The starting design is a nanobody modelled against the RNA-binding protein KhpA from Bacteria candidate phyla. All structures and outcomes here come from computation, and none from an assay.

Target: MRDLLAYLVHSLVDDPQRVQLDCVETLEVSIFYVRANRGDVGRILGKQGQTIEDIRRVMEAVAARLGREVIIDMVDQSKRRSGRRRSPASS

Starting nanobody: QVQLQESGGGLVQAGGSLRLSCTASGRTSSLALMGWFRQAPGKDREFVAAINVRLGNTDNAGSVKGRFTISRDNAKNTVYLQMNSLKPEDTAVYYCAAGYLVYDFDEEDAAYWGQGTQVTVSS

Modelled complex:
Amino acid sequence: MRDLLAYLVHSLVDDPQRVQLDCVETLEVSIFYVRANRGDVGRILGKQGQTIEDIRRVMEAVAARLGREVIIDMVDQSKRRSGRRRSPASS
Amino acid sequence: QVQLQESGGGLVQAGGSLRLSCTASGRTSSLALMGWFRQAPGKDREFVAAINVRLGNTDNAGSVKGRFTISRDNAKNTVYLQMNSLKPEDTAVYYCAAGYLVYDFDEEDAAYWGQGTQVTVSS
């Protein structure tokens, strides 16, 4: 699942080498955090989140064939400097 | 498009409690966070609480920690803000917000906003 997600994400961004994919695995769920700078986050999300929703649907179909759930969350790495005074949502 | 509708605001005495609700409708499947901001008269809008709608993890602003609890009913696409031990300084318009990112739920990352609901805490 990681390699497929990486392939899909890298095809959408200007700077694939700066994209970070972190995975937390349990017995039943794979949780992927896709970390990119502001410009590339927008490319992965697409208009009104349509692109990330399409990626999620593909990854969910693959996970289901493996008997697993998958969760994919997006992180904007670049805004951490500007948003430090505000409380972040944890996940 | 996503629409957010708040409810549950009102007037309450200090020390009292309120529960705010926010229902999301429309194309909600791509959302990652829902949460609350508030704006007191003459002040900037500030973060209150957020919940990851997929994982259920929560985060609260320091000023409301231990007093406010955010929760979600997935079946209803609704988030709740339980506000206990209310203080006059909690008086504000409370806005529901939703976005696509999970960290640093800044005002600029909110893609959708509700109309706001007034909470007034009398001393």

Residues are numbered sequentially along each chain, not by an antibody scheme. The nanobody's CDR1 lies against the target's Q50, E53 and R56, while CDR2 reaches target strand residues I31, I71 and D73. CDR3 runs from the target's L45 and V41 along M74 and V75 to the basic loop at K79. Each candidate is compared with the baseline, the best design so far.

The first candidate, D104N, neutralizes a CDR3 aspartate resting against target K79 and R80. Predicted affinity holds steady, and the baseline stays. In a shifted pose, the asparagine only grazes those residues and R85, so a negative charge seems unnecessary here.

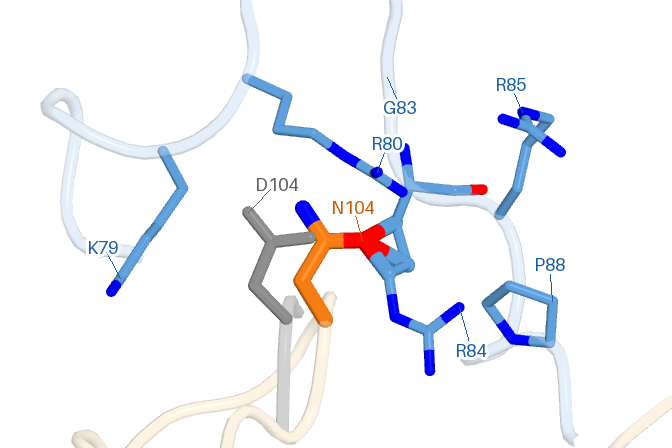
D104N near target K79, R80 and R85, with the old side chain gray, the new one orange and target residues blue. Dashes in these pictures mark polar contacts in a single prediction; the text follows the consensus of the predictions, so the two can differ.

A32E enlarges a CDR1 alanine that just brushes target D73. Predicted affinity falls sharply, and the mutation is dropped. No reliable pose emerges; the site may lack room for a larger side chain, especially an acid beside D73.

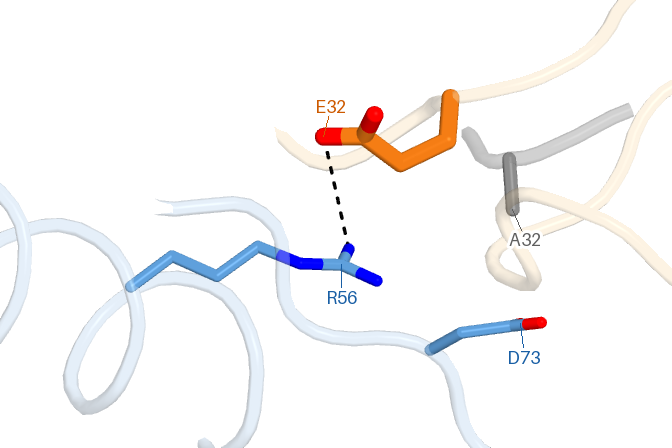
A32E with target R56 and D73.

In CDR2, N57I replaces an asparagine with no lasting target contact. Predicted affinity rises, making this the baseline. The isoleucine has no lasting contact either, but the pose shifts and binder Y103 meets target R81. Any benefit is probably indirect.

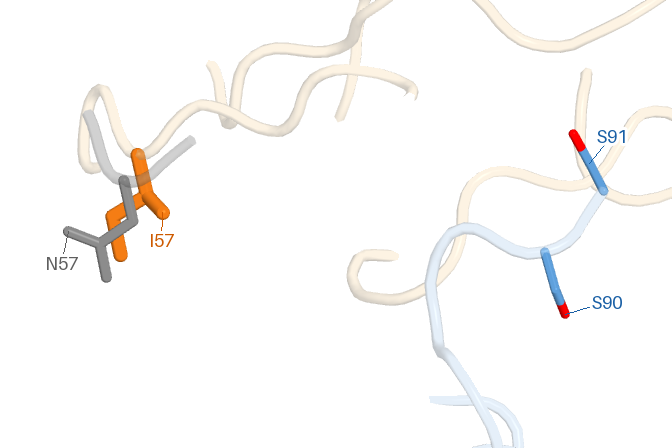
N57I with target S90 and S91.

S30V exchanges a CDR1 serine lying against target G49 for valine. Again predicted affinity rises, and the mutation is kept. The valine rests on target E53 as the pose adjusts, and binder R27 leaves target Q50 to form a salt bridge with E53. The added surface and the charge pair may both help.

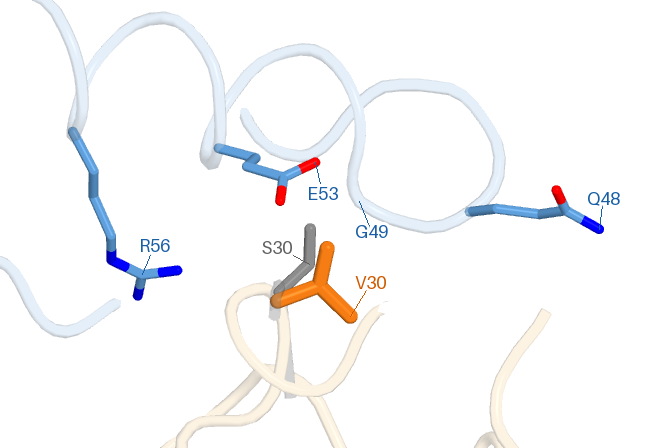
S30V among target Q48, G49, E53 and R56.

L101E puts an acid in place of the CDR3 leucine touching target V41, L45 and M74. The result is a steep fall in predicted affinity, so leucine stays. The glutamate loses L45 and approaches the like charge of target D76. This greasy patch appears to need a well-fitting nonpolar partner.

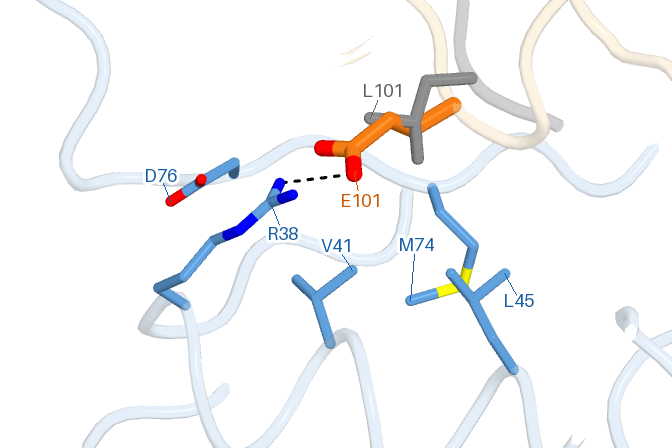
L101E with target V41, L45, M74 and D76.

R54W replaces the CDR2 arginine that lies along target I71 and, despite their shared charge, R56. Predicted affinity falls far below the baseline. The model finds no dependable pose, perhaps because a rigid ring cannot reproduce arginine's flexible reach and positive tip near target D73.

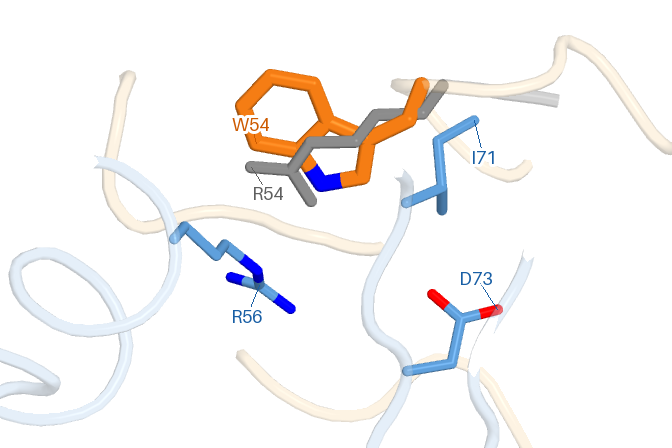
R54W with target R56, I71 and D73.

Y112N shortens a CDR3 tyrosine that only skims target Q48. Predicted affinity falls heavily, and tyrosine is retained. The asparagine makes no stable contact, and the shifted pose brings binder F47 to target R85. The contacts hardly explain such a loss; the ring may support the shape of CDR3.

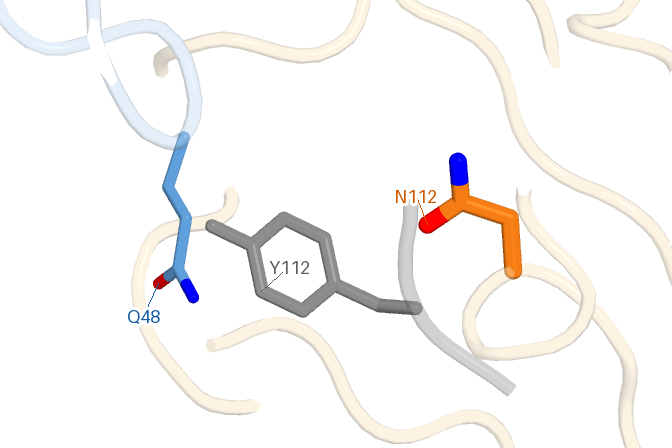
Y112N beside target Q48.

The next candidate combines N52S, Y100F and D106E. Beforehand, binder N52 hydrogen-bonds to target D73, Y100 covers target L45, Q48 and G49, and D106 forms a salt bridge with target K79. Predicted affinity rises, and all three enter the baseline. In the shifted pose, the serine loses steady contact, the phenylalanine keeps the tyrosine's partners, and the glutamate leans on K79 without the salt bridge. Those polar bonds and the tyrosine hydroxyl seem dispensable, but no single mutation can take the credit.

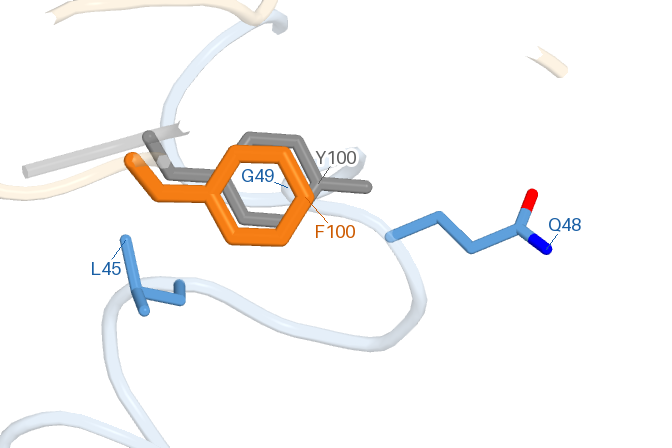
Y100F against target L45, Q48 and G49.

L101F, Y103Q and E108V all alter CDR3. The leucine touches target V41, L45 and M74, the tyrosine lies on target Y33 and V75, and the glutamate grazes target R38. Together they bring a large fall in predicted affinity and are discarded. The phenylalanine spreads toward target R38, V75 and D76 but loses L45, the glutamine moves to target D76 and K79, and the valine has no steady partner. New contacts apparently fail to replace the original hydrophobic fit.

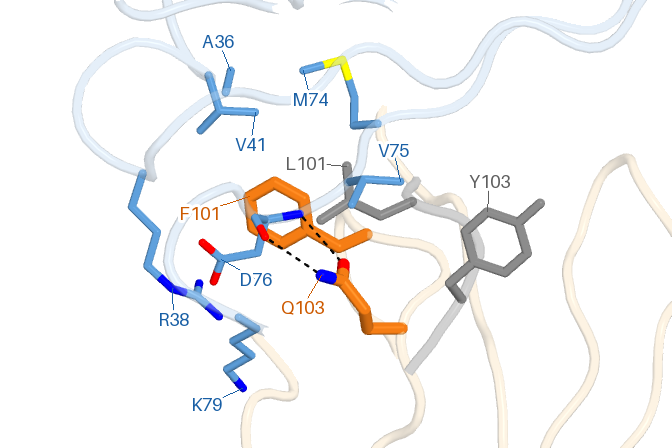
L101F and Y103Q with target R38, V41, M74, V75, D76 and K79.

F100T removes the CDR3 ring spanning target L45, Q48 and G49. Predicted affinity falls a long way, so the ring stays. Threonine reaches only L45, and neighboring binder L101 loses that residue as the pose moves. A broad aromatic face probably suits the exposed backbone around a glycine.

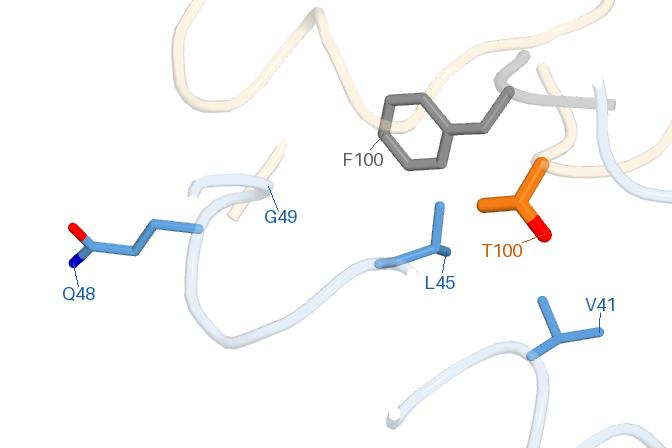
F100T with target L45, Q48 and G49.

S29R, V30S and Y112K change the two CDR1 residues contacting target E53, the serine by a hydrogen bond, and the tyrosine skimming target Q48. Predicted affinity falls steeply, and none is kept. The arginine pairs with target E60 but nears positive R57, the new serine returns to target G49, and the lysine has no stable contact. Blame is uncertain, though reversing S30V and removing Y112 are both plausible costs.

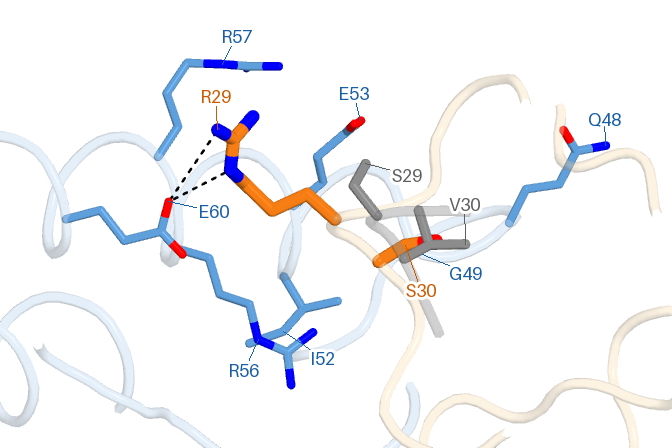
S29R and V30S with target G49, E53, R56, R57 and E60.

Y103H substitutes a smaller, more polar ring for the CDR3 tyrosine on target Y33 and V75. Predicted affinity falls, leaving the baseline in place. Histidine gives up both partners for target K79, suggesting that tyrosine's larger surface is needed to cover the strands.

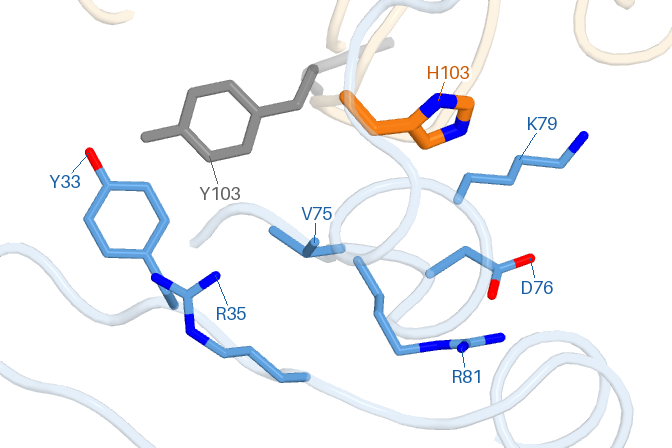
Y103H with target Y33, V75 and K79.

A32N introduces a neutral amide where the CDR1 alanine lightly touches target R56 and D73. A sharp fall in predicted affinity rules it out. As with glutamate, no trustworthy pose is found, which points to size or polarity rather than charge alone.

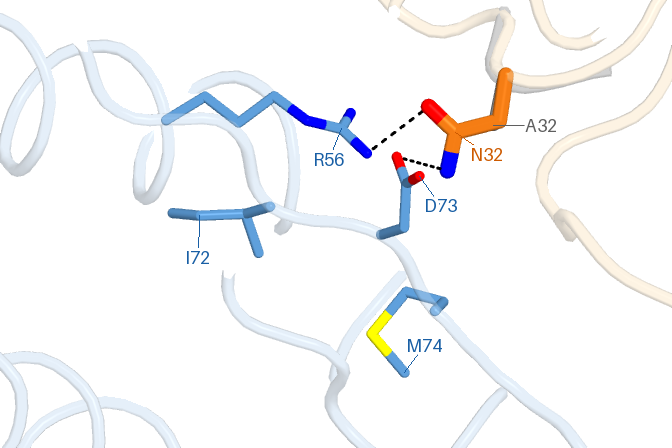
A32N with target R56, I72, D73 and M74.

D104Y places a ring where the CDR3 aspartate now grazes target R80 and R81. Predicted affinity is essentially unchanged, and aspartate remains. The tyrosine lies against target V75, K79 and R80 to no evident benefit, so this position appears tolerant.

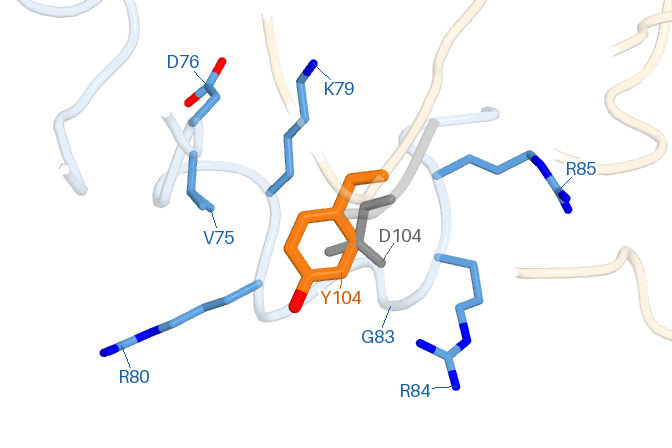
D104Y with target V75, K79 and R80.

R54S, L55F and V102N come together. Binder R54 lies along target R56 and I71 and now forms a salt bridge with D73. Binder L55 touches target I31 and I71, while V102 rests on target D73 and hydrogen-bonds to M74, backbone to backbone. Predicted affinity falls drastically, and the set is rejected. With no credible pose the causes cannot be separated, although every mutation disturbs a contact with the target's strands.

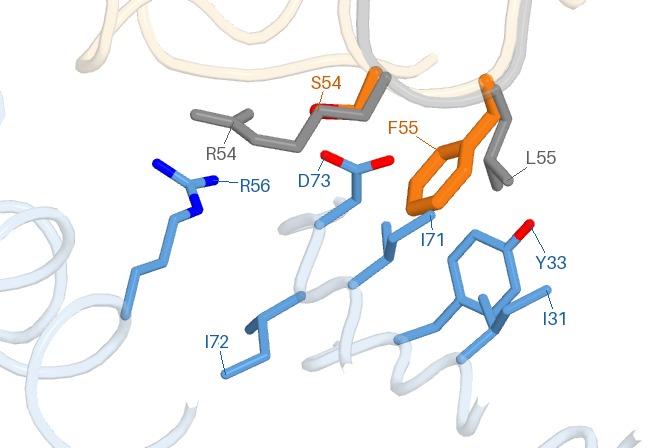
L55F and R54S, laid onto the earlier design's pose, with target I31, R56, I71 and D73.

Another candidate joins S29R, R54S and F105W. Binder S29 hydrogen-bonds to target E53, R54 pairs with target D73, and F105 brushes target R85. Predicted affinity ends far below the baseline. The new arginine again sits by target E60 and R57, the serine keeps only target I71, and the tryptophan finds no lasting partner. Losing the bonds to E53 and D73 may contribute.

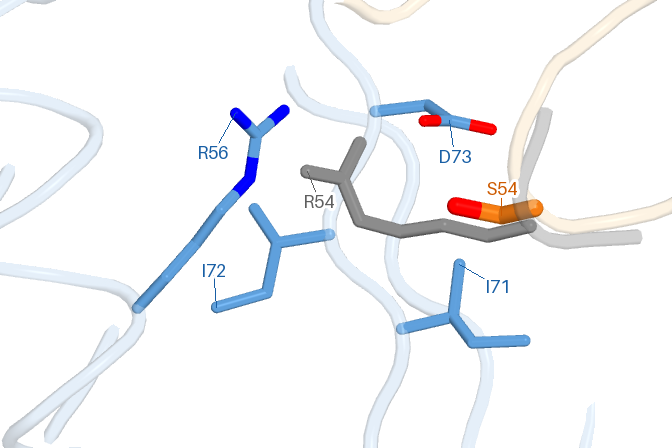
R54S with target R56, I71 and D73.

L55Y, E106P and E108D replace the CDR2 leucine on target I31 and I71 and the CDR3 glutamates at target K79 and R38. Predicted affinity falls greatly, so none carries forward. The tyrosine keeps only I71, the proline still touches K79, and the aspartate loses R38. Binder Y103 also leaves target Y33. Poorer strand coverage or a proline-constrained loop could be responsible.

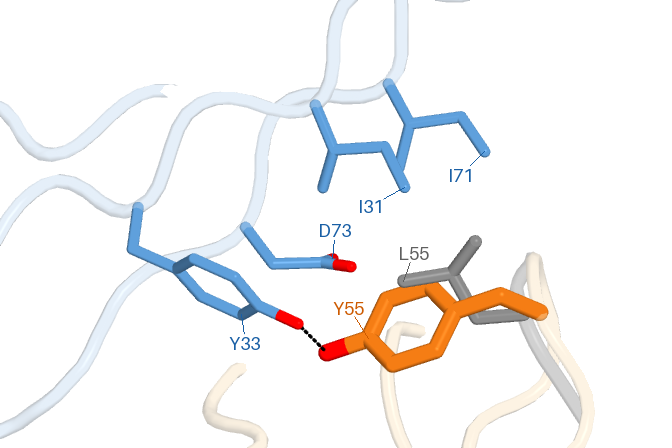
L55Y with target I31, Y33, I71 and D73.

L55V, E108D and Y112N shorten that same leucine, the glutamate grazing target R38 and the tyrosine near target Q48. The fall in predicted affinity is again large, and the baseline stands. In a shifted pose, valine reaches I31 but not I71, aspartate still grazes R38, and asparagine has no steady contact. Y112N was costly alone, so the other mutations cannot be judged.

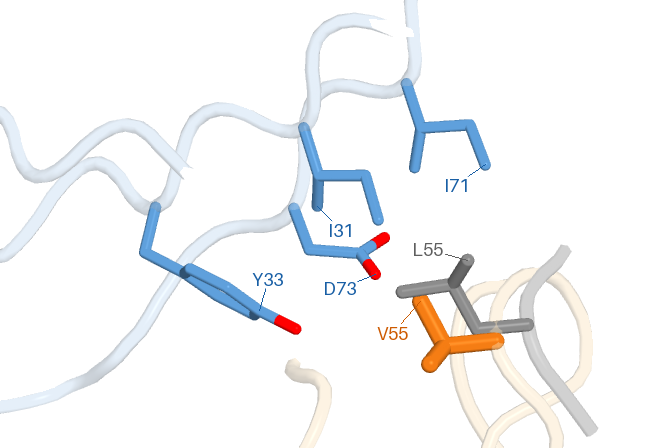
L55V with target I31, Y33, I71 and D73.

E106D restores aspartate where the CDR3 glutamate leans on target K79. Predicted affinity hardly moves, and glutamate is kept. The salt bridge to K79 returns, yet either acid seems to serve. This suggests that the earlier triple mutation gained mainly through N52S, Y100F or both.

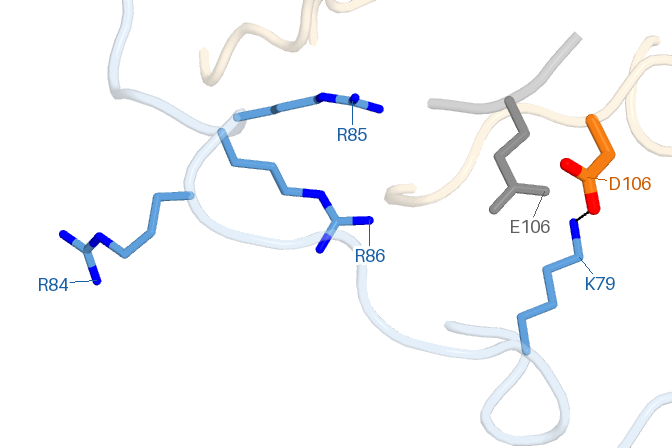
E106D with target K79, R84, R85 and R86.

The best design carries S30V, N52S, N57I, Y100F and D106E. Its interface is modelled with confidence, and its predicted affinity is far above that of the start.

Final nanobody: QVQLQESGGGLVQAGGSLRLSCTASGRTSVLALMGWFRQAPGKDREFVAAISVRLGITDNAGSVKGRFTISRDNAKNTVYLQMNSLKPEDTAVYYCAAGFLVYDFEEEDAAYWGQGTQVTVSS

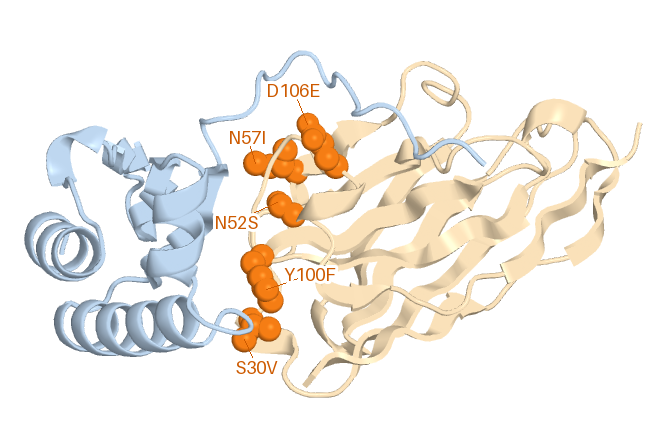
The final complex, with the target pale blue, the binder pale orange and side chains that differ from the start as orange spheres.

Against KhpA, the predictions favor a hydrophobic CDR3 core: an aromatic ring at binder position 100 over target L45, Q48 and G49, leucine at 101 against target V41, L45 and M74, and tyrosine at 103 across target Y33 and V75. Between them, binder V102 bonds to the backbone of target M74. In CDR2 they favor arginine at 54 reaching target D73, isoleucine at 57 and, less certainly, leucine at 55 spanning target I31 and I71. In CDR1, binder R27, S29 and the favored V30 gather around target E53.

Near the target's basic loop the predictions are more permissive: binder D109 pairs with K79, position 106 accepts either acid, and 104 tolerates varied side chains. They argue against enlarging binder A32, putting an acid at 101, shrinking the rings at 100 and 103, or removing Y112, however little it seems to touch.